The binder covers a largely hydrophobic surface on a bacterial SDR family NAD(P)-dependent oxidoreductase, where a helix lies beside an exposed β-strand edge. This 65-residue minibinder pairs its fourth strand with that edge, while its sheet and helix enclose the target helix. All structures and binding effects described here are computed rather than measured.

Target sequence: MVNNAAISHAGKPGRPLEEVMQANRASVASLEEMRSVWETNVFGVLAVTQAFLPLLRQSKAARIVNVSSALGSLTLNSDPSWPYYGSFEVIYGASKTALNAITLSLAIELKEAKINVRAVSPGFTATALNNFQGTDTVEEGSREPIRVVLDEEGPSGVFTGPGEAMVPW

Starting binder: MIRFSAEFSDGISVTVEFDEDDPRRRRILLVGAGSNVILIDVDLDPDEVRATVRRAIDTLEEYFS

Modelled complex:
């Protein structure tokens, strides 16, 4: 089962996405809210991985799939031609950037143990995270995470999105 | 189907599912809070799986205490 849910703005659903992005800009973001979101999206993910590492090392085909977002891509956020250029902020977006770094670090470290570690972007779904402003349905946004979890032979250390697209880090 | 769920402070939860009744489905699906899915494919008997999962949950309880 793939879980797409994430805390993006301290559990305040219903806010317009533009208001959330403006409030989360580096110059004005609440450090308390940032700590809360990062605790779940970054530290919690690593802590769970570390706690299960003994079992992961006993596996014949372990797979770790971290549900990230293209909004955390440093490459895309640096490109003025990207449709979402200017949306990058330090609570949700940067938390997914940090999750991507953890994903890549684990993939490199655990390669000899044959543990596959990948990041996926579920796309821009209409969820509470974006106040239902997305163009994808929840079903459409879940396809890549589900595919990747079930893909026994895919590459480790990659970031992908809808349609099996490679997403730059 | 064996299922374990634990909730911790800070909004983090773990759900572990393991189907012991179908050998071709001996997989541990770990669903962490928020942002990950971990699939572990082990060839361990169910009691060993339960003990190992308990130890991992105890470690998380200590970390988030």
């Amino acid at each position: 089962m793939v879980n797409n849910a994430a805390i993006s703005h301290a559990g305040k659903p219903g806010r317009p996405l533009e208001e959330v992005m403006q409030a989360n800009r580096a110059s004005v973001a609440s450090l308390e809210e940032m700590r809360s979101v990062w605790e779940t999206n970054v530290f919690g993910v690593l802590a769970v991985t570390q706690a299960f590492l003994p079992l992961l090392r006993q596996s014949k085909a372990a797979r770790i799939v971290n549900v990230s977002s293209a909004l955390g891509s440093l490459t895309l956020n640096s490109d003025p031609s990207w449709p979402y250029y200017g949306s990058f902020e330090v609570i949700y977006g940067a938390s997914k950037t940090a999750l991507n770094a953890i994903t890549l670090s684990l993939a490199i470290e655990l390669k000899e143990a044959k543990i596959n570690v990948r990041a996926v972007s579920p796309g821009f779904t209409a969820t509470a995270l974006n106040n239902f402003q997305g163009t994808d349905t929840v079903e459409e946004g879940s396809r890549e995470p589900i595919r990747v979890v079930l893909d026994e032979e895919g590459p480790s250390g990659v970031f992908t999105g809808p349609g099996e697209a490679m997403v730059p880090w | 189907m064996i299922r374990f769920s634990a909730e911790f402070s800070d909004g983090i939860s773990v759900t572990v599912e393991f189907d012991e009744d179908d050998p071709r489905r001996r997989r541990i699906l770990l669903v962490g809070a928020g942002s990950n899915v971990i699939l572990i494919d082990v060839d361990l008997d169910p009691d060993e799986v339960r003990a190992t999962v308990r130890r991992a949950i105890d470690t998380l309880e200590e970390y988030f205490s």

At the outset, binder residues Ser35, Val37, Leu39 and Asp41 form backbone hydrogen bonds with target Val67, Val65, Arg63 and Lys60, respectively. Nonpolar binder side chains cover Ala47, Val48, Ala51, Phe52 and Leu55 on the target helix. Every swap below is in the binder, and each variant is compared with the parent sequence, meaning the best design up to that point.

## Variant 1: Leu39Tyr

Leu39Tyr, in strand 4, leaves the ranking about the same. Tyrosine preserves the backbone hydrogen bond to target Arg63 and the contact with Val149, and also rests against Arg63. That extra packing brings no evident benefit, so leucine stays.

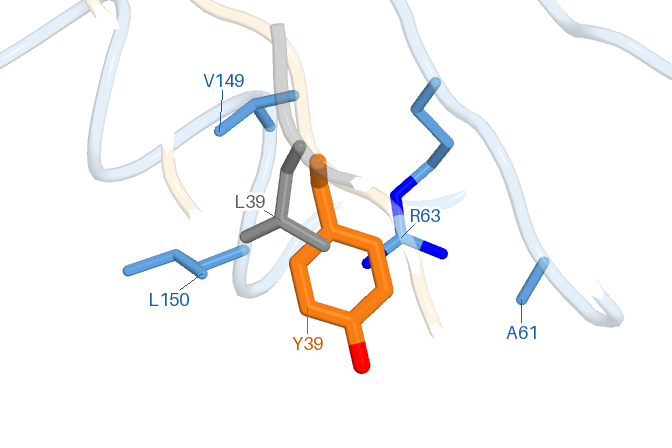
Leu39Tyr near target Arg63 and Val149, with the old side chain in gray, the new one in orange and target residues in blue. The close-ups each come from a single predicted structure, whose polar contacts are dashed; the description keeps to bonds found in a majority of the models.

## Variant 2: Ile12Met and Val42Leu

With Ile12Met in strand 2 and Val42Leu in strand 4, the design comes out behind in the prediction. Position 12 trades target Glu39 for Thr40 and Gly44, while Leu42 reaches target Gln58 as well as Ser59. Both swaps remove β-branched residues, which generally suit strands. That may be the cost, though neither swap can be blamed individually.

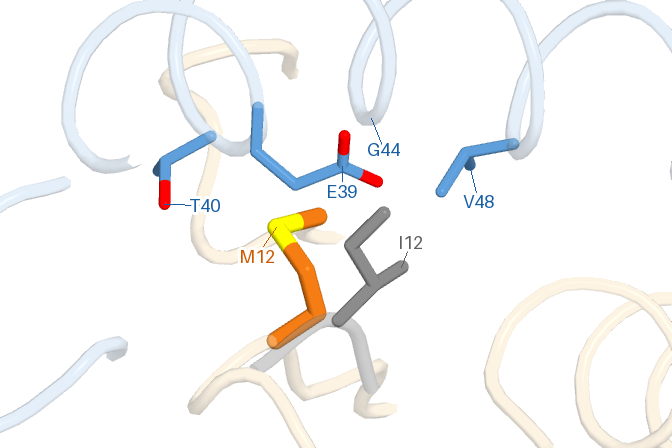
Ile12Met with target Glu39, Thr40 and Gly44.

## Variant 3: Ala56Val

Ala56Val, in the binder helix, is predicted to weaken binding. Valine touches target Ala51 and Phe52 just as alanine does, but binder Ile28 loses target Leu55 and binder Val53 loses Phe52. The larger side chain probably props apart a closely fitted region.

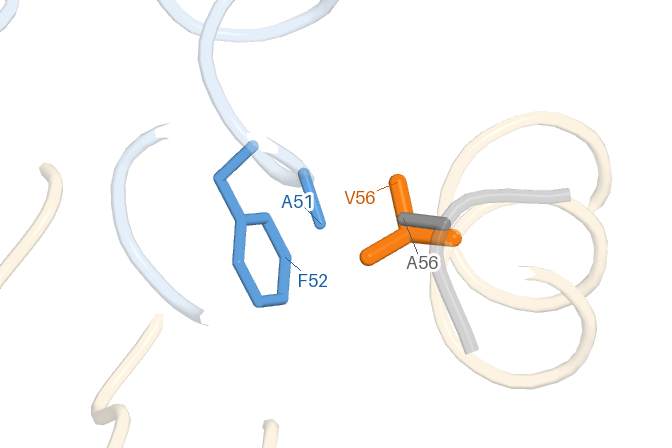
Ala56Val beside target Ala51 and Phe52.

## Variant 4: Ser35Gly and Ile40Pro

The strand 4 pair Ser35Gly and Ile40Pro ranks lower. Glycine gives up serine's hydrogen bonds to target Val67 and Lys96. Proline contacts target Ala61 and makes a backbone hydrogen bond to Ser59, but abandons isoleucine's packing against Leu55 and Leu56. Both residues are poor strand formers, so either could unsettle the paired edge.

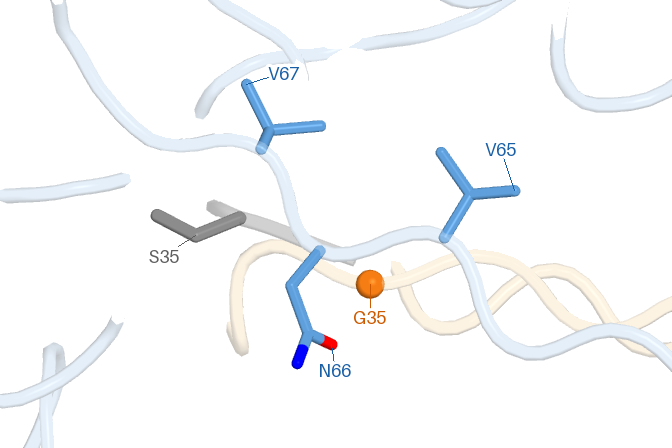
Ser35Gly near target Val65, Asn66 and Val67, with the old binder laid onto the new pose.

## Variant 5: Ser35Val and Leu44Ile

Combining Ser35Val with the loop swap Leu44Ile makes little difference to the prediction. Valine replaces serine's hydrogen bonds with nonpolar contact against target Val67, and position 44 only grazes target Leu55 and Gln58 either way. Serine's bonds appear dispensable in this combination, but the parent sequence is unchanged.

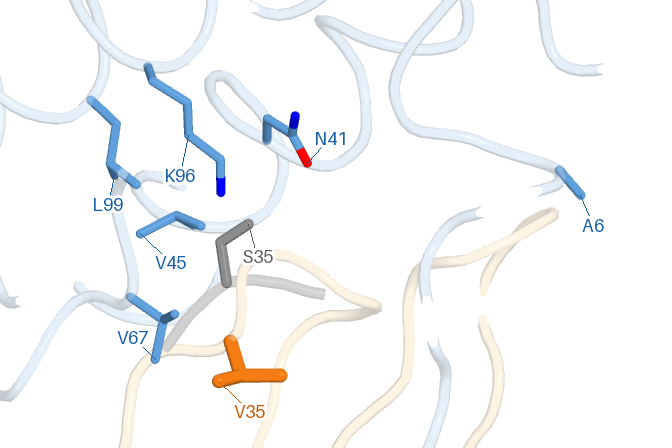
Ser35Val among target Val45, Val67 and Lys96.

## Variant 6: Ala33Pro and Thr52Leu

For Ala33Pro in strand 3 together with Thr52Leu in the helix, the predicted effect is positive. Alanine hardly reaches target Thr40, whereas the proline ring settles against Gly44, Val45 and Val48 on the target helix. Binder position 52 touches target Leu55 before and after.

A helical glycine leaves room that a compact ring could fill, making proline the more obvious explanation, although this pair does not separate the effects. Both swaps enter the parent sequence.

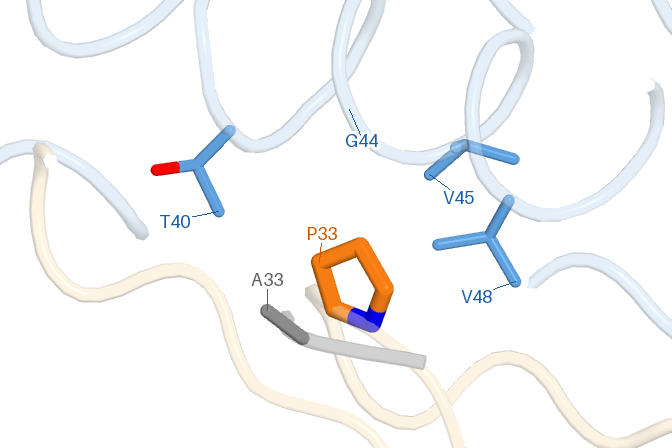
Ala33Pro with target Gly44, Val45 and Val48.

## Variant 7: Asn36Gln

Asn36Gln, in strand 4, is predicted to strengthen binding. Asparagine simply lies against target Val45 and Asn66, while glutamine hydrogen-bonds to Thr49 and Asn66. The extra methylene seems to give the amide enough reach to bridge the target's helix and strand, satisfying polar groups in otherwise greasy surroundings. Gln36 is carried forward.

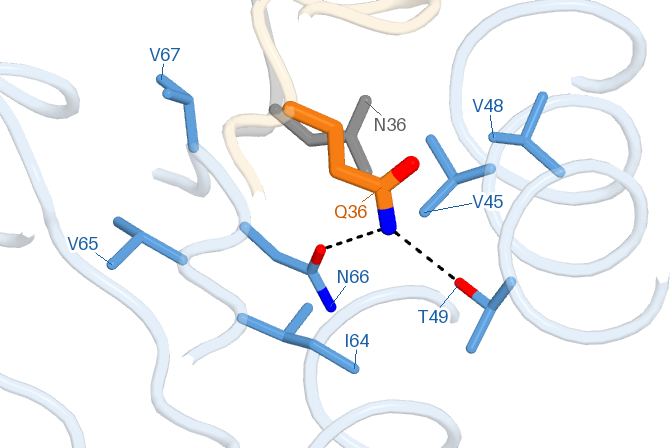
Asn36Gln amid target Val45, Thr49 and Asn66.

## Variant 8: Leu60Asn

The helix variant Leu60Asn is expected to be a much weaker binder. Leucine covers target Ala47, Val48 and Ala51, of which asparagine retains only Ala51. The likely penalty combines lost hydrophobic packing with the cost of stripping water from an amide that finds no hydrogen-bond partner on this patch.

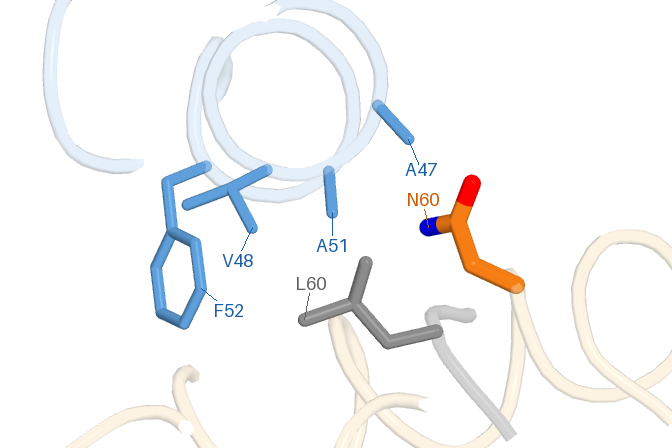
Leu60Asn facing target Ala47, Val48 and Ala51.

## Variant 9: Leu30Phe and Val53Ile

Leu30Phe in strand 3 plus Val53Ile in the helix comes out far behind in the prediction. Phenylalanine keeps leucine's contact with target Phe52 and adds Leu55, while binder position 53 remains at the fringe of the interface. These contacts do not explain so large a drop. Crowding between the binder's sheet and helix is one possibility, since both side chains grow.

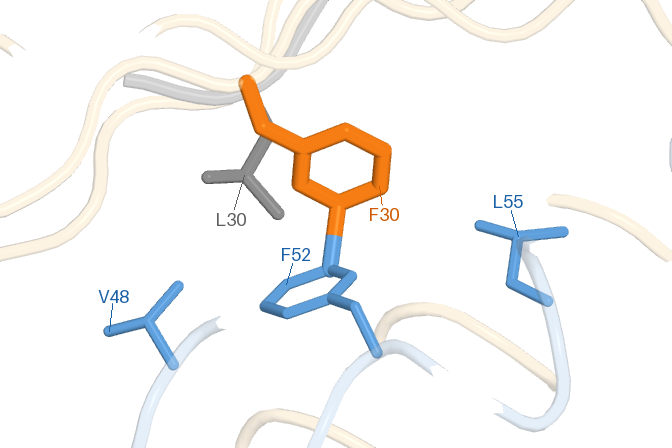
Leu30Phe next to target Val48, Phe52 and Leu55.

## Variant 10: Ser5Thr and Leu39Ile

With Ser5Thr in strand 1 and Leu39Ile in strand 4, the design ranks higher. Position 5 has no consistent target contact in either form. Ile39 keeps the backbone bond to target Arg63 and the contact with Val149, exchanging packing against Leu150 for packing against Arg63.

Tyrosine also reaches Arg63 without benefit, so that contact is an incomplete explanation. Both new residues are β-branched and may favor the sheet conformation. They join the parent sequence together.

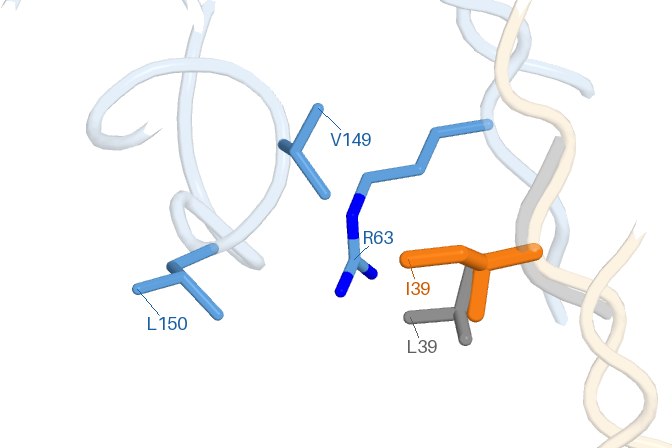
Leu39Ile alongside target Arg63, Val149 and Leu150.

## Variant 11: Ile12Val and Ala56Gly

Ile12Val with Ala56Gly comes out roughly level in the prediction and is not adopted. Valine maintains isoleucine's contacts with target Glu39 and Gly44. Glycine largely lets go of target Ala51 and Phe52, but binder Ile57 picks up Phe52, perhaps compensating. Set beside Ala56Val, this suggests that position 56 tolerates shrinking more readily than growing.

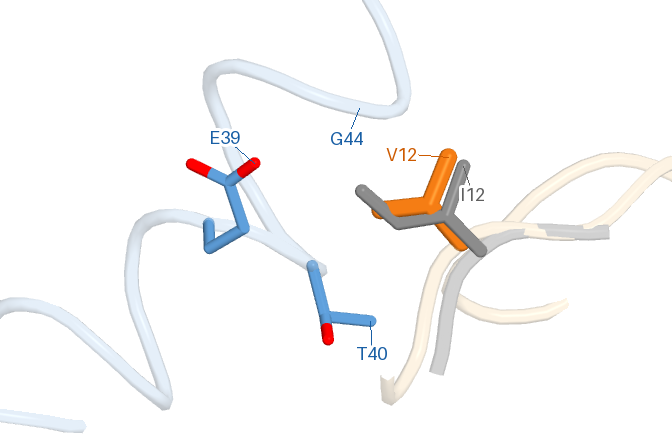
Ile12Val near target Glu39, Thr40 and Gly44.

## Variant 12: Ile12Tyr and Leu30Met

When Ile12Tyr accompanies Leu30Met, the predicted effect is strongly negative. Tyrosine leaves target Glu39 and Gly44 to hydrogen-bond with Thr40, and methionine touches target Val48 in addition to Phe52. Meanwhile, binder Val14, Pro33 and Phe64 lose target Val48, Val45 and Ala47, respectively. The new contacts seem to come at the expense of the surrounding fit, and either swap could be responsible.

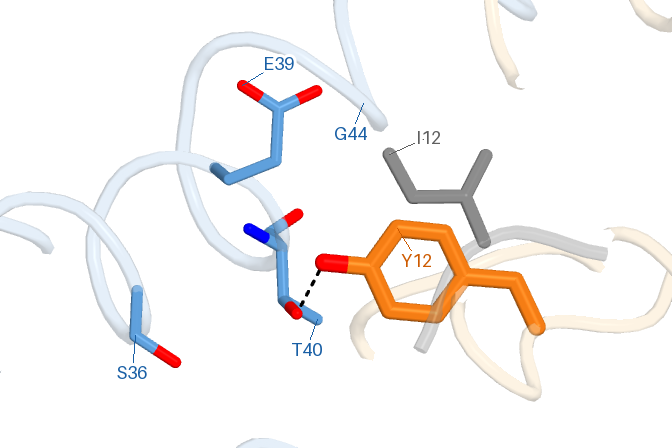
Ile12Tyr beside target Glu39, Thr40 and Gly44.

## Variant 13: Pro33Ala

The reversion Pro33Ala is predicted to weaken binding. Alanine still touches target Gly44 but no longer reaches Val45 or Val48. Because binder Leu52 remains, this variant isolates a contribution from proline, plausibly through ring packing, backbone rigidity or both. Pro33 stays.

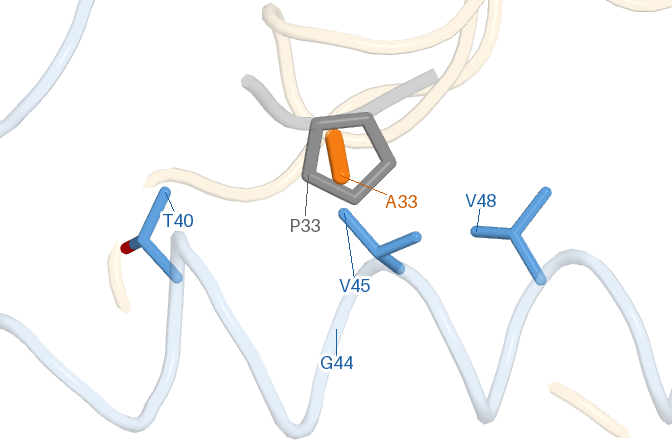
Pro33Ala with target Gly44, Val45 and Val48.

## Variant 14: Gln36Glu

Gln36Glu ranks lower than the parent sequence. Glutamate keeps the hydrogen bond to target Thr49 and touches Val45, but loses the bond to Asn66 and the packing against Ile64. Although similar in length to glutamine, it normally cannot donate a hydrogen bond, and its charge is costly to bury. Reach alone therefore appears insufficient.

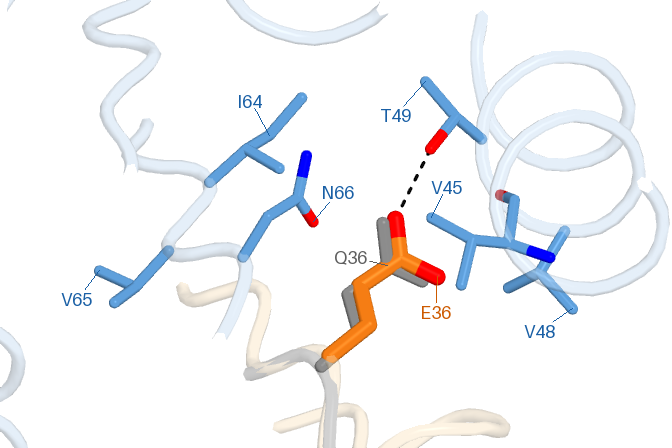
Gln36Glu among target Thr49, Ile64 and Asn66.

## Variant 15: Phe4Val and Gly34Ala

For Phe4Val in strand 1 and Gly34Ala in the loop before strand 4, the predicted effect is about neutral. Neither residue at position 4 steadily engages the target. Ala34 comes near more target residues than glycine does, including Asn41, Val45 and Lys96, but only brushes them. Neither swap is kept.

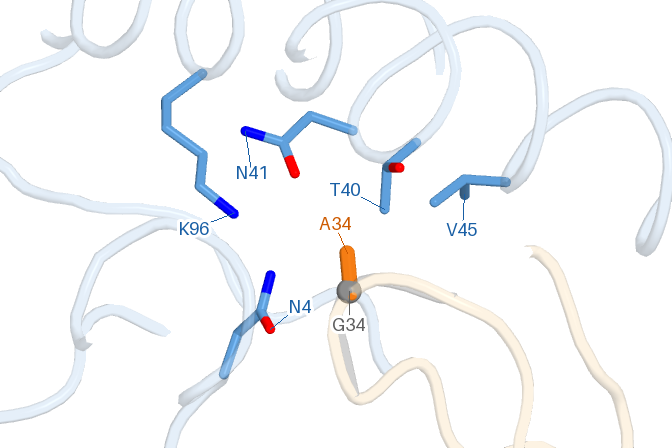
Gly34Ala near target Asn4, Asn41, Val45 and Lys96.

## Variant 16: Gly34Ala

On its own, Gly34Ala also ranks about level with the parent sequence. Where glycine skims target Thr40 and Val67, alanine now sits against Asn41. There seems to be room for a methyl group but little reward for it, so glycine remains.

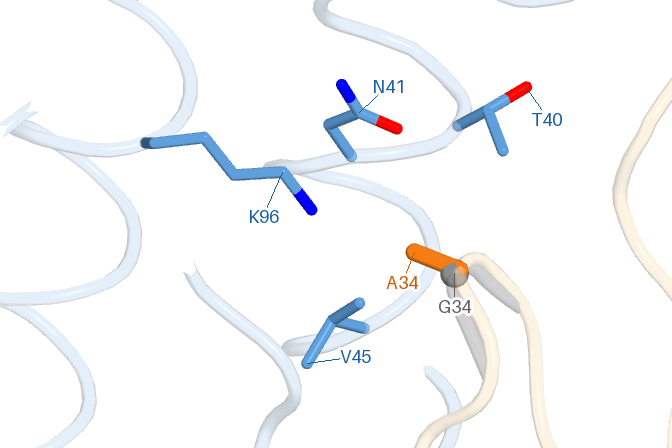
Gly34Ala beside target Thr40, Asn41 and Val45.

## Variant 17: Ile40Pro and Arg55Glu

Pairing Ile40Pro with the helix swap Arg55Glu gives a design expected to be a weaker binder. Proline again exchanges target Leu55 and Leu56 for Ala61 and a backbone bond to Ser59. Glutamate loses arginine's contact with target Pro54. The binder also shifts, and its Arg27 loses a salt bridge to target Glu152. Both Pro40 variants fall behind, which casts suspicion on proline here, although neither tests it alone.

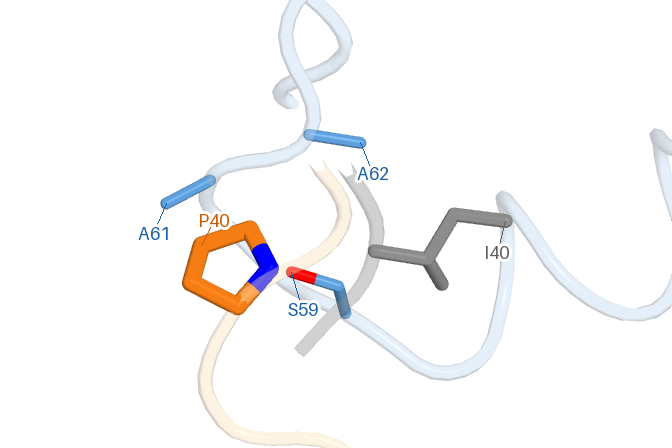
Ile40Pro near target Ser59, Ala61 and Ala62, with the old binder superimposed on the new pose.

## The resulting design

The best design is variant 10, carrying Ser5Thr, Ala33Pro, Asn36Gln, Leu39Ile and Thr52Leu. It ranks far higher than the starting binder, and its interface is predicted with confidence.

Final sequence: MIRFTAEFSDGISVTVEFDEDDPRRRRILLVGPGSQVIIIDVDLDPDEVRALVRRAIDTLEEYFS

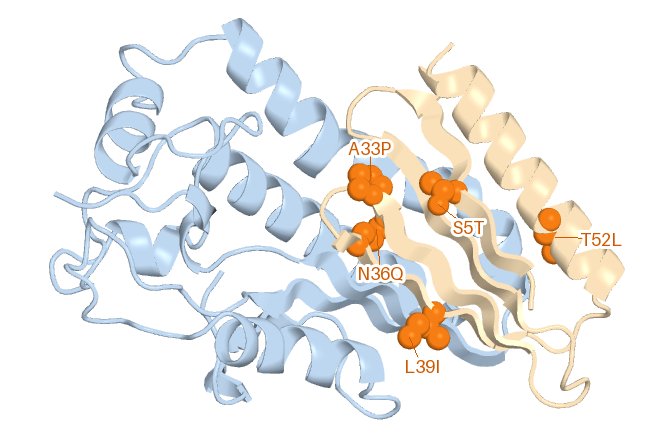
The whole final complex, with the target in pale blue, the binder in pale orange and side chains that differ from the start as orange spheres.

## What this target wants

The predictions favor a binder that extends the target's sheet, with binder positions 37, 39 and 41 bonding to the backbone between target Lys60 and Val65. Along that strand, they favor glutamine at 36, a neutral amide long enough to bridge target Thr49 and Asn66. Isoleucine fits at binder positions 39 and 40, though that evidence comes from paired swaps.

Against the target helix, the preference is for closely fitted nonpolar side chains. Binder Pro33 covers target Gly44, Val45 and Val48, binder Leu60 covers target Ala47, Val48 and Ala51, and a small residue at binder position 56 accommodates target Phe52. Isoleucine or valine at binder position 12 and leucine at 30 look safest, since every pair containing a longer or aromatic replacement ranks lower. Binder position 34 accepts glycine or alanine.

The models argue against asparagine at 60, a negative charge at 36, added bulk at 56 and, less certainly, proline at 40. Extra contacts alone do not reliably improve predicted binding, particularly when neighboring packing is lost in return.